# Side-chain replacements in an antibody Fv against a RovC-like domain protein

The target is the T6SS transcription factor RovC-like DNA binding domain-containing protein from Alphaproteobacteria.

Target sequence: MLTTYDREHMKLYMRLLDAAADGATWQEAVAVLFGIDPVNEPERARQVHERHLARARWISESGYRQLAGERNR

Starting heavy and light chains, each numbered sequentially: VH: QVQLVQSGAEVKKPGASVKVSCKASGYTFTSYYIHWVRQAPGQGLEWMGYINTYSGGTKYHQNFKDRVTMTRDTSISTAYMELSRLRSDDTAVYYCARGLNPEGPSYLFGYWGQGTTVTVSS VL: DIVMSQSPSSLSASVGDRVTITCKSSQSLLHRKLRINLLAWYQQKPGKSPKLLIYWADTLQSGVPDRFSGSGSGTDFTLTISSLQPEDFATYYCQQYVTDPTFGQGTKLEIK

Predicted structure:
């Protein structure tokens, strides 16, 4: 389930989780972390944020077990 | 494995145009914007603009917007920057660059082409 | 545009020295809600393209030796090389992206 993309973007995922926990809006997070203008591209900005945040949450809850299992092997 | 390979050096006269190419490999070309940054001899770095490689949409720095055109050809994973009405102070190395993060401009330039020297002289 | 001012413009140091380079911005680079400073550091060797060292002011890019570190927040930022190596001879640039990116004028590091 963890991809090469995921492993290369763990710091991005952690910043997305921190932003959500700190009460930043999705518009603020996507503008800062991806550089997407949520006013000019609202549908794309929302989808990018939603996909990455959902992935970050999965990694934090479930995907971490794959990293631990790979280490044991 | 990410690689940006630029076209060769150019010598131009004032008033001419130059078009620099940047061929990408080792990643999905349309997933990342391509930026253009130049460096005059002995000077620092100057951001010129970007192209969204998926849509073709662009943003140009105000200093260049009436003279620069950025395009791409997705079939050969290549971005282009054309600068017109060249002046002697356009003499510089021109770089293409890709950001760290996909889907947006990503102004954290983790990958750079080798640079293309453009000399503008009478 | 946000003005980025680096100091010193150049310096000479010996292998093994601790080196500090500073960068000041004309405006705060801190996004207060995300707690991220929108600042990066680049290394450029003569005849080569720039190399990203540090982003978000203090986050080390993959493959960069851990003798490099970044610190600071708001308007004042520091790049530190803890034990200078011969391959660290280069010019260093800071860069902001709160607005359209702008770069500092560079700091040339020469090895004695």
């Amino acid at each position: 389930m963890l991809t090469t993309y995921d492993r290369e973007h763990m710091k991005l995922y952690m910043r997305l989780l921190d932003a959500a926990a700190d009460g930043a809006t999705w518009q603020e997070a996507v503008a800062v972390l991806f550089g997407i203008d949520p006013v000019n591209e609202p549908e794309r900005a929302r989808q990018v944020h939603e996909r990455h945040l959902a992935r970050a949450r999965w990694i934090s809850e479930s995907g971490y077990r794959q990293l631990a299992g790979e280490r044991n092997r | 494995q990410v690689q940006l390979v630029q076209s060769g050096a150019e010598v131009k006269k004032p008033g001419a145009s130059v078009k620099v190419s940047c061929k990408a490999s080792g990643y999905t070309f349309t997933s990342y914007y391509i930026h253009w940054v130049r460096q005059a001899p002995g000077q620092g770095l100057e951001w010129m603009g970007y192209i969204n490689t998926y849509s073709g949409g662009t943003k140009y720095h105000q200093n260049f917007k009436d003279r620069v055109t950025m395009t791409r050809d997705t079939s050969i994973s290549t971005a282009y920057m054309e600068l017109s009405r060249l002046r002697s102070d356009d003499t510089a190395v021109y770089y293409c660059a890709r950001g760290l993060n996909p889907e947006g401009p990503s102004y954290l330039f983790g990958y750079w082409g080798q640079g293309t020297t453009v000399t503008v002289s009478s | 545009d946000i003005v980025m001012s680096q100091s010193p413009s150049s310096l000479s140091a010996s292998v093994g020295d601790r080196v500090t380079i500073t960068c000041k911005s004309s405006q705060s680079l801190l996004h207060r809600k995300l707690r991220i400073n929108l600042l990066a550091w680049y290394q450029q060797k003569p005849g080569k393209s720039p190399k990203l060292l540090i982003y978000w002011a203090d986050t080390l890019q993959s493959g960069v030796p851990d003798r490099f570190s970044g610190s600071g927040s708001g308007t004042d930022f520091t790049l530190t090389i803890s034990s200078l190596q011969p391959e660290d001879f280069a010019t260093y640039y800071c860069q902001q992206y709160v607005t359209d990116p702008t770069f500092g004028q560079g700091t040339k590091l020469e090895i004695k």

All structures and binding effects here are predicted by computer, and none is measured.

1. The first variant is heavy P102E with light L38F/T59Q; relative to the starting template, predicted binding deteriorates. The replacements put an acid in CDR-H3, an aromatic ring in CDR-L1 and a longer polar side chain in CDR-L2. Neither design can be placed reliably on the target, so contacts cannot explain the decline.

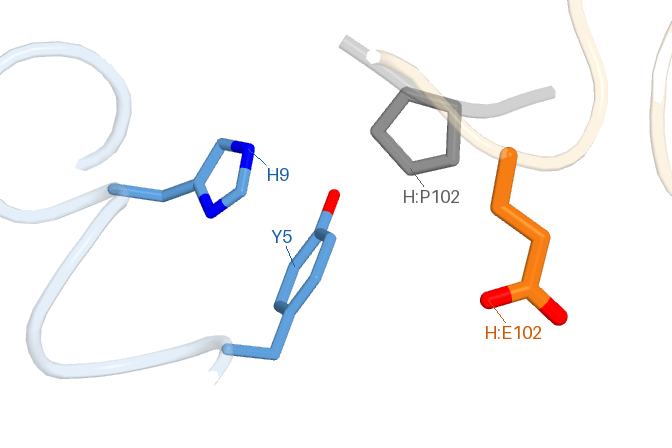
Heavy P102E is shown with target Y5 and H9, with the old side chain gray, the new one orange and target residues blue. Dashes in these pictures mark polar contacts in a single prediction; the text counts only contacts that most of the models share.

2. Following heavy S106I, the antibody is predicted to bind more weakly than the template. A small hydroxyl side chain in CDR-H3 becomes branched and hydrophobic. The binding geometry is uncertain before and after, leaving the cause unknown, and the starting design stays as the template.

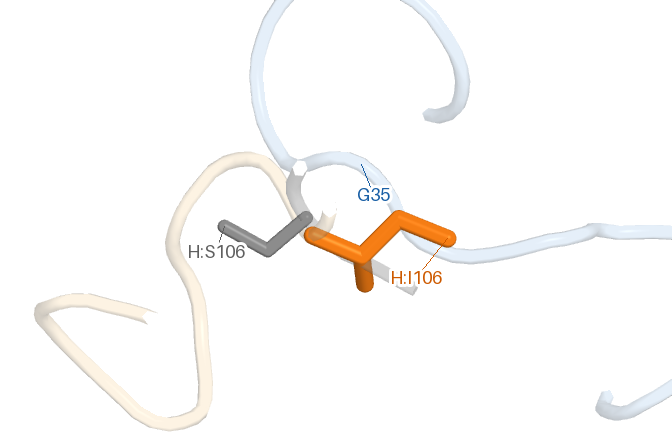
Heavy S106I is shown with target G35, with the old binder laid onto the new pose.

3. Predicted binding after heavy N52W/N101L/P102E is far better than that of the template. A defined interface now appears. In CDR-H2, heavy W52 rests against target R44. In CDR-H3, heavy L101 nestles against target H9, L12 and F34, while heavy E102 lies against target Y5 and hydrogen-bonds to it through its own backbone. Leucine plausibly suits that largely nonpolar patch better than asparagine, and tryptophan offers arginine a broad face, but this variant cannot separate their contributions. It becomes the template, carrying all three replacements forward.

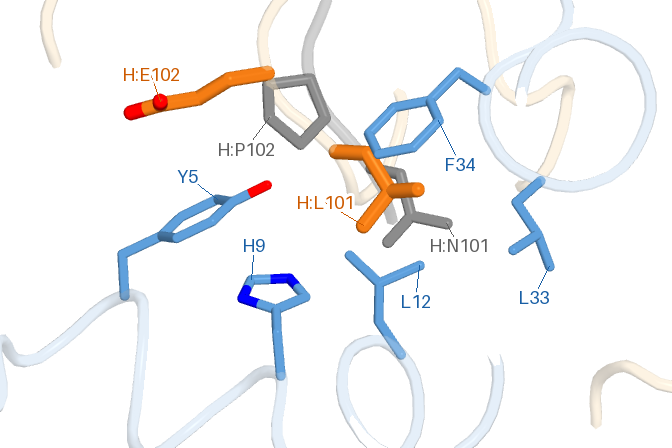
Heavy N101L/P102E is shown with target Y5, H9, L12, L33 and F34.

4. Next comes light T59Q; relative to the template, modelled binding deteriorates sharply. Light T59 sits against target K11, whereas the glutamine variant has no dependable placement. Glutamine is longer and more flexible than threonine, but the local contact does not explain so large a loss.

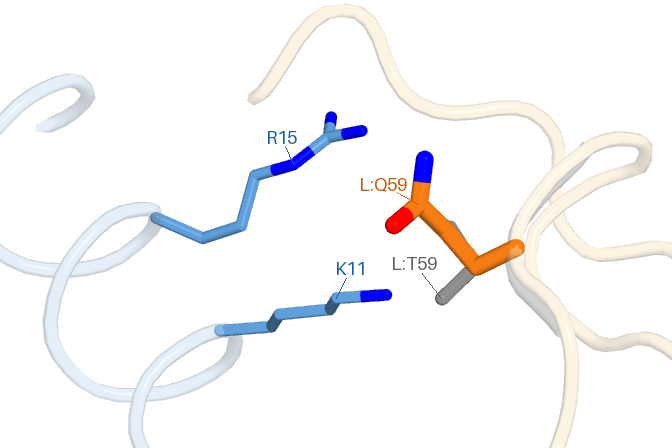
Light T59Q is overlaid on the template's pose beside target K11 and R15.

5. Following heavy E102P, the antibody is expected to bind far more weakly. Restoring proline alone leaves the pose uncertain, so this position matters to the template. Glutamate provides packing and a backbone hydrogen bond at target Y5. Proline restricts the backbone and has no amide hydrogen, which may prevent the loop from making that bond.

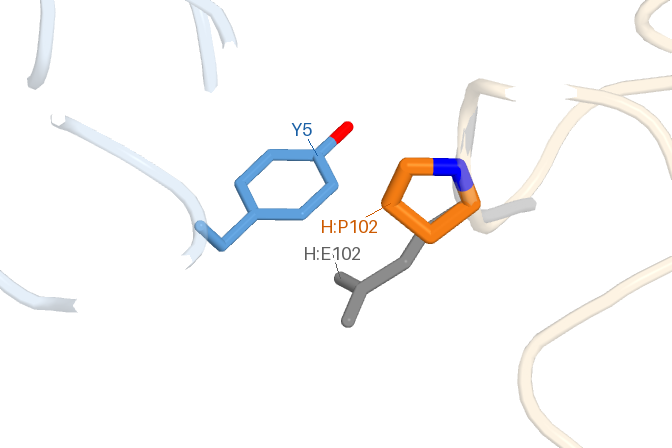
Heavy E102P is overlaid on the template's pose beside target Y5.

6. Computed binding after heavy Y32H/E102D with light L60Y is far worse than that of the template. In the template, heavy Y32 only grazes target Y5, and light L60 only grazes target K11. Aspartate keeps the charge of heavy E102 but shortens a side chain that leans on target Y5. Lost reach could matter, but with simultaneous changes and no reliable pose, the cause remains open.

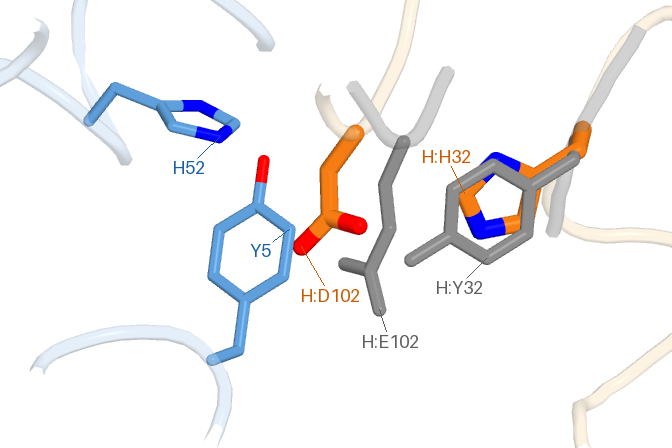
Heavy Y32H/E102D is overlaid on the template's pose beside target Y5 and H52.

7. This variant carries light K33N; relative to the template, predicted binding falls steeply. Light K33 in CDR-L1 lies against target A24, and with asparagine the antibody has no clear position on the target. Lysine's length or positive charge may suit this region, where target D22 and E28 are nearby.

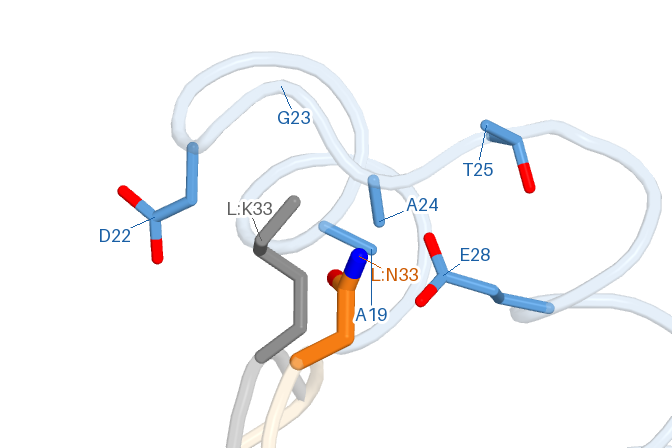
Light K33N is overlaid on the template's pose beside target A19, D22, G23, A24, T25 and E28.

8. Following heavy L101Y/P105Y with light R35S, the antibody is predicted to bind far more weakly. Heavy Y101 keeps leucine's partners. Heavy Y105 retains proline's contact with target G35, reaches I36, and hydrogen-bonds to the backbones of target F34 and G35. Light L60 also gains a backbone hydrogen bond to target K11. However, light R35 has a salt bridge to target D22 and a backbone hydrogen bond to target R15, while serine merely brushes R15. Those losses may outweigh the gains, or the tyrosines may be too bulky.

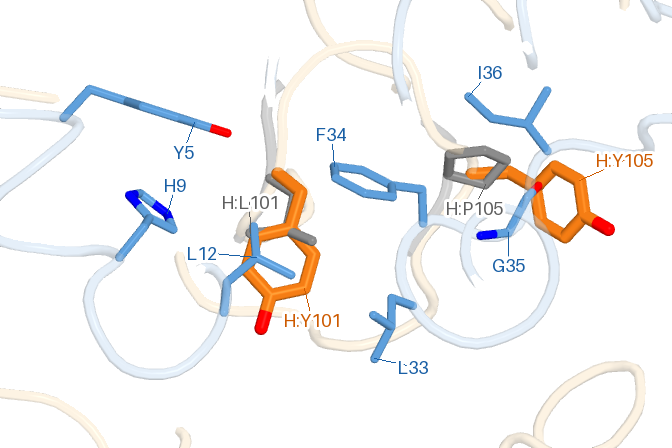
Heavy L101Y/P105Y is shown with target Y5, H9, L12, L33, F34, G35 and I36.

9. Modelled binding after light L34V is better than that of the template. Leucine touches target A19, E28, A29, V32 and L33, with a backbone hydrogen bond to target R15. Valine keeps only target V32 and L33, while neighboring light K33 now reaches target E28. The smaller hydrophobic side chain may let the loop sit more comfortably against the helix, despite touching less of it. This variant becomes the template.

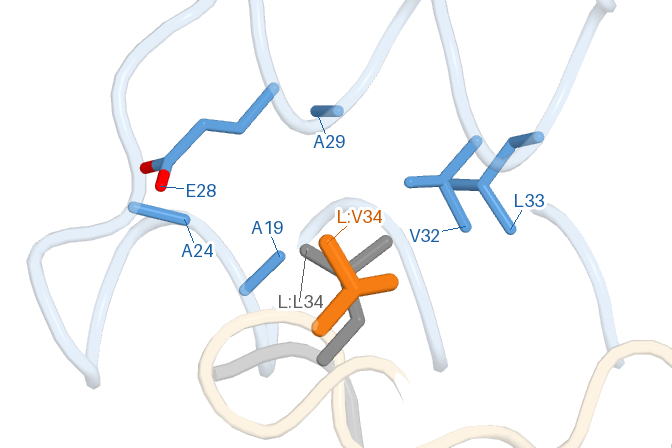
Light L34V is shown with target A19, A24, E28, A29, V32 and L33.

10. Light T59Q returns; relative to the new template, predicted binding is essentially unchanged. Glutamine still lies against target K11 and adds a hydrogen bond to it, but light R35 loses its backbone hydrogen bond to target R15. The effects may cancel, and threonine stays. Compare variant 4: the same replacement can fare very differently on templates just one residue apart.

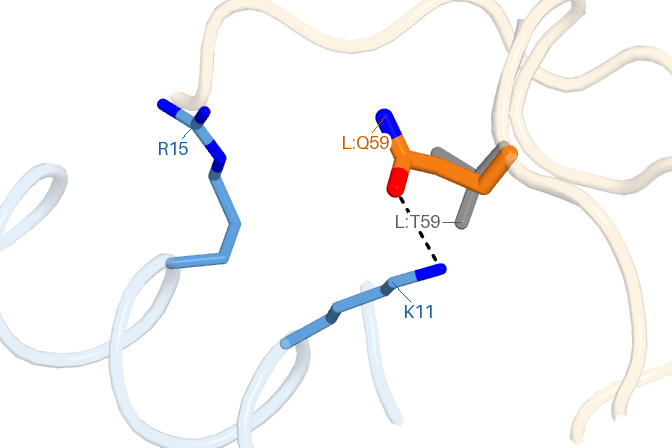
Light T59Q is shown with target K11 and R15.

11. Following heavy Y32F/E102P with light V34L, the antibody is expected to bind far more weakly. Heavy F32 loses tyrosine's faint contact with target Y5, and heavy P102 touches Y5 without the hydrogen bond. Light L34 regains target A19 and E28 as light K33 leaves E28, and light L60 gains a backbone hydrogen bond to target K11. Both reversions probably contribute, given variants 5 and 9.

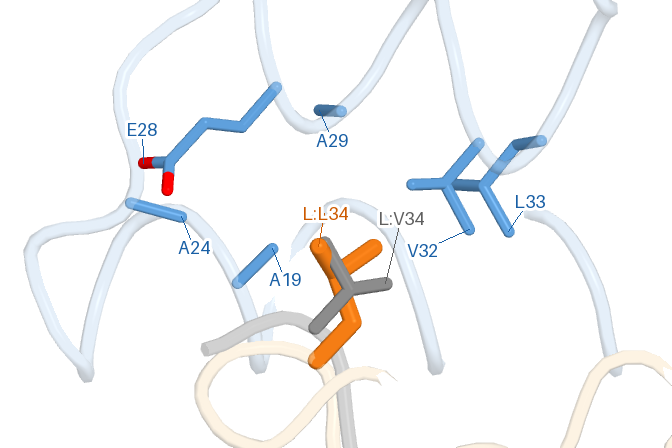
Light V34L is shown with target A19, A24, E28, A29, V32 and L33.

12. Computed binding after heavy Y32R/E102D with light Y55L is far worse than that of the template. Heavy Y32 and the framework residue light Y55 make only glancing contacts, with target Y5 and K11 respectively, while heavy E102 engages Y5 more closely. The variant's pose is unresolved. Aspartate is a suspect shared with variant 6, but neither variant isolates it.

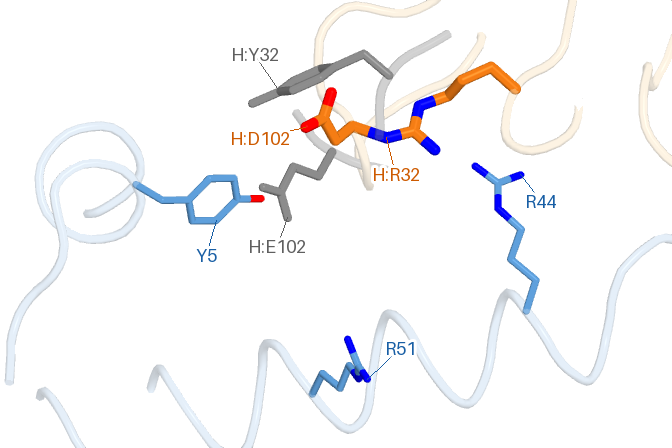
Heavy Y32R/E102D is shown with target Y5, R44 and R51.

13. Here the replacement is light D100P; relative to the template, modelled binding deteriorates greatly. Light D100 has no persistent contact with the target, yet the proline variant cannot be placed with confidence. Direct contacts offer no explanation, although proline might reshape CDR-L3 and disturb adjacent loops.

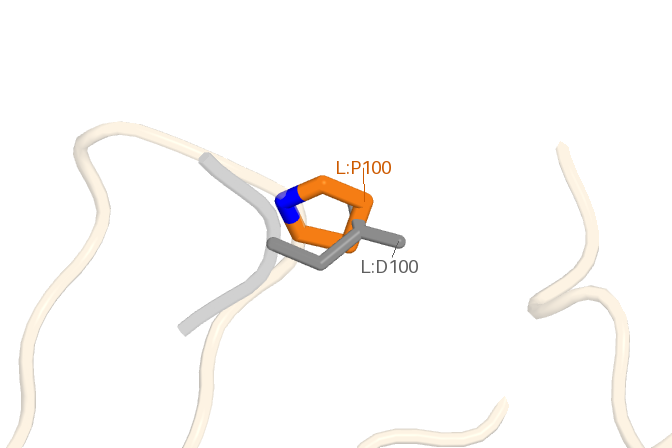
Light D100P is shown with no target residue near enough to draw.

14. Following heavy W52T/E102M with light V34W, the antibody is predicted to bind far more weakly. The replacements remove the ring against target R44, alter the partner of target Y5, and put a large ring where valine meets target V32 and L33. Crowding there would fit the preference for valine over leucine, but no trustworthy pose emerges to separate the possible causes.

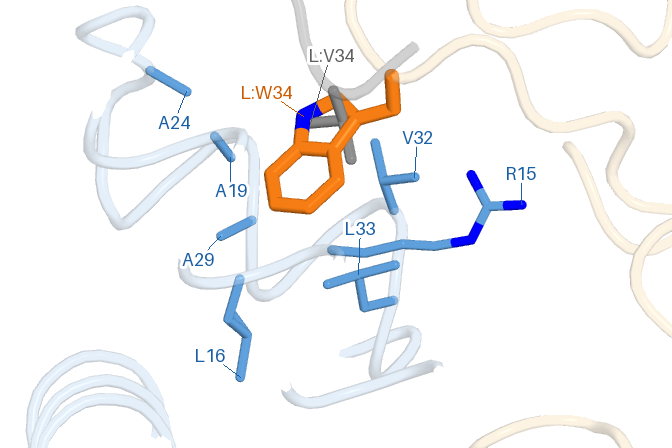
Light V34W is shown with target R15, L16, A19, A24, A29, V32 and L33.

15. Expected binding after heavy W52S/L100Q with light K33A is far worse than that of the template. Heavy S52 only skims target E41 and R44, losing tryptophan's packing against the arginine. Light A33 keeps target A24 but no longer reaches E28. Heavy Q100 preserves leucine's backbone hydrogen bond to target H9, making the two shortened side chains the likelier causes.

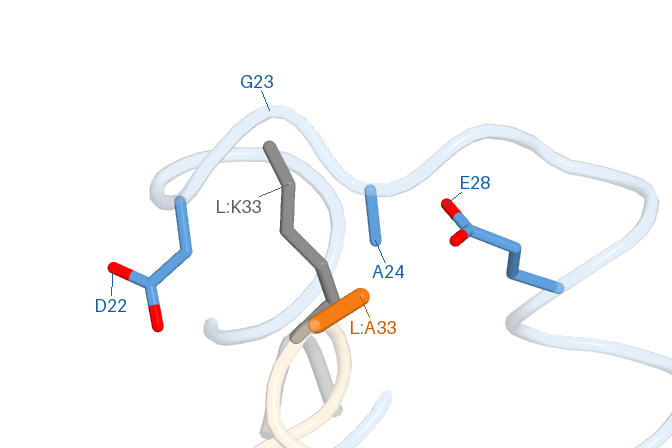
Light K33A is shown with target D22, G23, A24 and E28.

16. This variant combines heavy P105L with light I36T/T59Y; relative to the template, computed binding drops sharply. In the template, heavy P105 meets target G35 and I36, light I36 meets target R15 and V32, and light T59 meets target K11. The variant's geometry is uncertain. Lost proline rigidity, reduced hydrophobic surface and added aromatic bulk are all possible reasons.

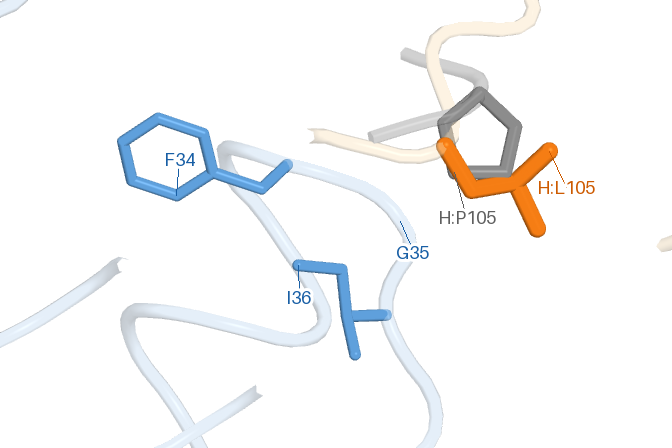
Heavy P105L is shown with target F34, G35 and I36.

17. Following heavy Y33H/E102D/G104E, the antibody is predicted to bind far more weakly. Beforehand, heavy Y33 hydrogen-bonds to target R44, heavy E102 engages target Y5, and heavy G104 lightly touches target F34 and I36. Afterward there is no reliable pose. Histidine and aspartate may fall short of their partners, and glutamate may bring unwelcome charge to a nonpolar surface.

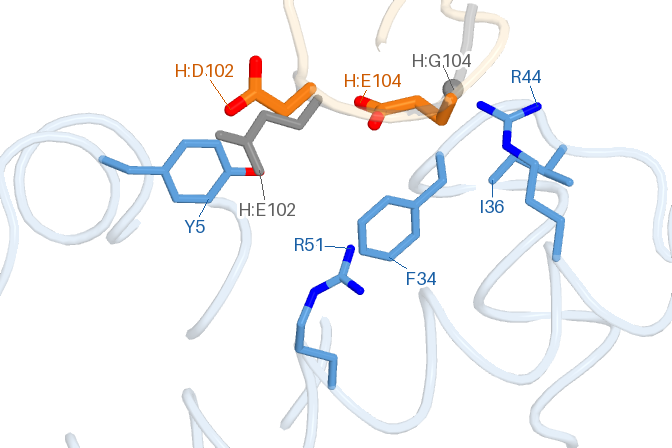
Heavy E102D/G104E is shown with target Y5, F34, I36, R44 and R51.

18. Modelled binding after heavy L101F with light Y55G/Y97A is worse than that of the template. Heavy F101 still meets target H9, L12 and F34, but removing the light tyrosines ends their faint contacts with target K11 and V32. Target R15 gains a salt bridge with light D58 and a hydrogen bond with light T59, while losing its bond to the light R35 backbone. These exchanges do not clearly explain the decline; the tyrosines may help support the loops.

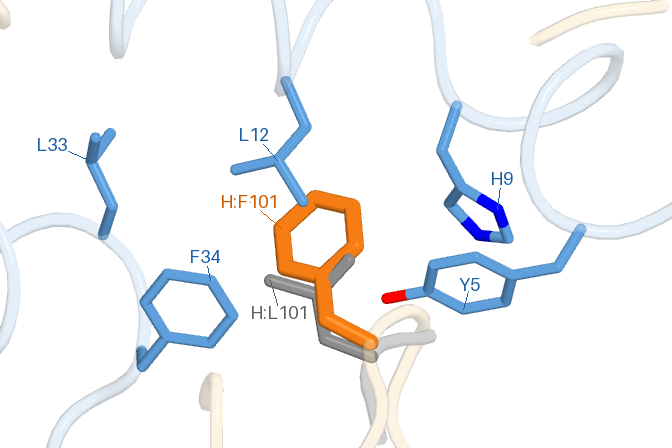
Heavy L101F is shown with target Y5, H9, L12, L33 and F34.

The best design overall is variant 9, carrying heavy N52W/N101L/P102E and light L34V. Its predicted binding is far better than that of the starting design, with moderate confidence in the modelled interface.

Final sequence: VH: QVQLVQSGAEVKKPGASVKVSCKASGYTFTSYYIHWVRQAPGQGLEWMGYIWTYSGGTKYHQNFKDRVTMTRDTSISTAYMELSRLRSDDTAVYYCARGLLEEGPSYLFGYWGQGTTVTVSS VL: DIVMSQSPSSLSASVGDRVTITCKSSQSLLHRKVRINLLAWYQQKPGKSPKLLIYWADTLQSGVPDRFSGSGSGTDFTLTISSLQPEDFATYYCQQYVTDPTFGQGTKLEIK

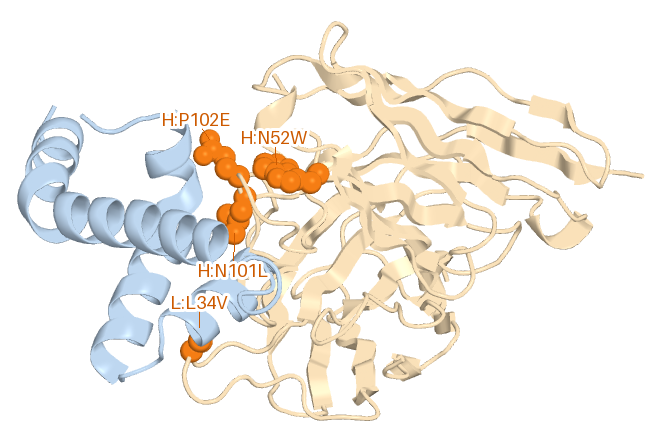
The whole final complex shows the target in pale blue, the binder in pale orange and side chains that differ from the start as orange spheres.

The predictions favor an interface built mainly on CDR-H3 and CDR-L1. On the heavy chain, they favor hydrophobic L101 against target H9, L12 and F34, and E102 against target Y5. Aromatic heavy W52 and Y33 meet target R44, while acidic heavy E103 pairs with target R51. Compact heavy P105 rests on target G35 and I36, and the backbones of heavy L100 and S106 bond to target H9 and F34, respectively.

On the light chain, they favor small, hydrophobic V34 against target V32 and L33, flanked by long basic residues: light K33 at target A24 and E28, and light R35 at target D22. Light H31, I36 and L38 add packing around target V32, and the ring of light W56 covers target K11, L12, R15 and L33.

The predictions argue against proline at heavy 102 or light 100, asparagine at light 33 and the larger leucine at light 34. Aspartate at heavy 102, aromatic rings at heavy 101 and small residues at heavy 52 also fare poorly, though the evidence comes only from combined replacements. Extra contacts alone do not ensure better predicted binding.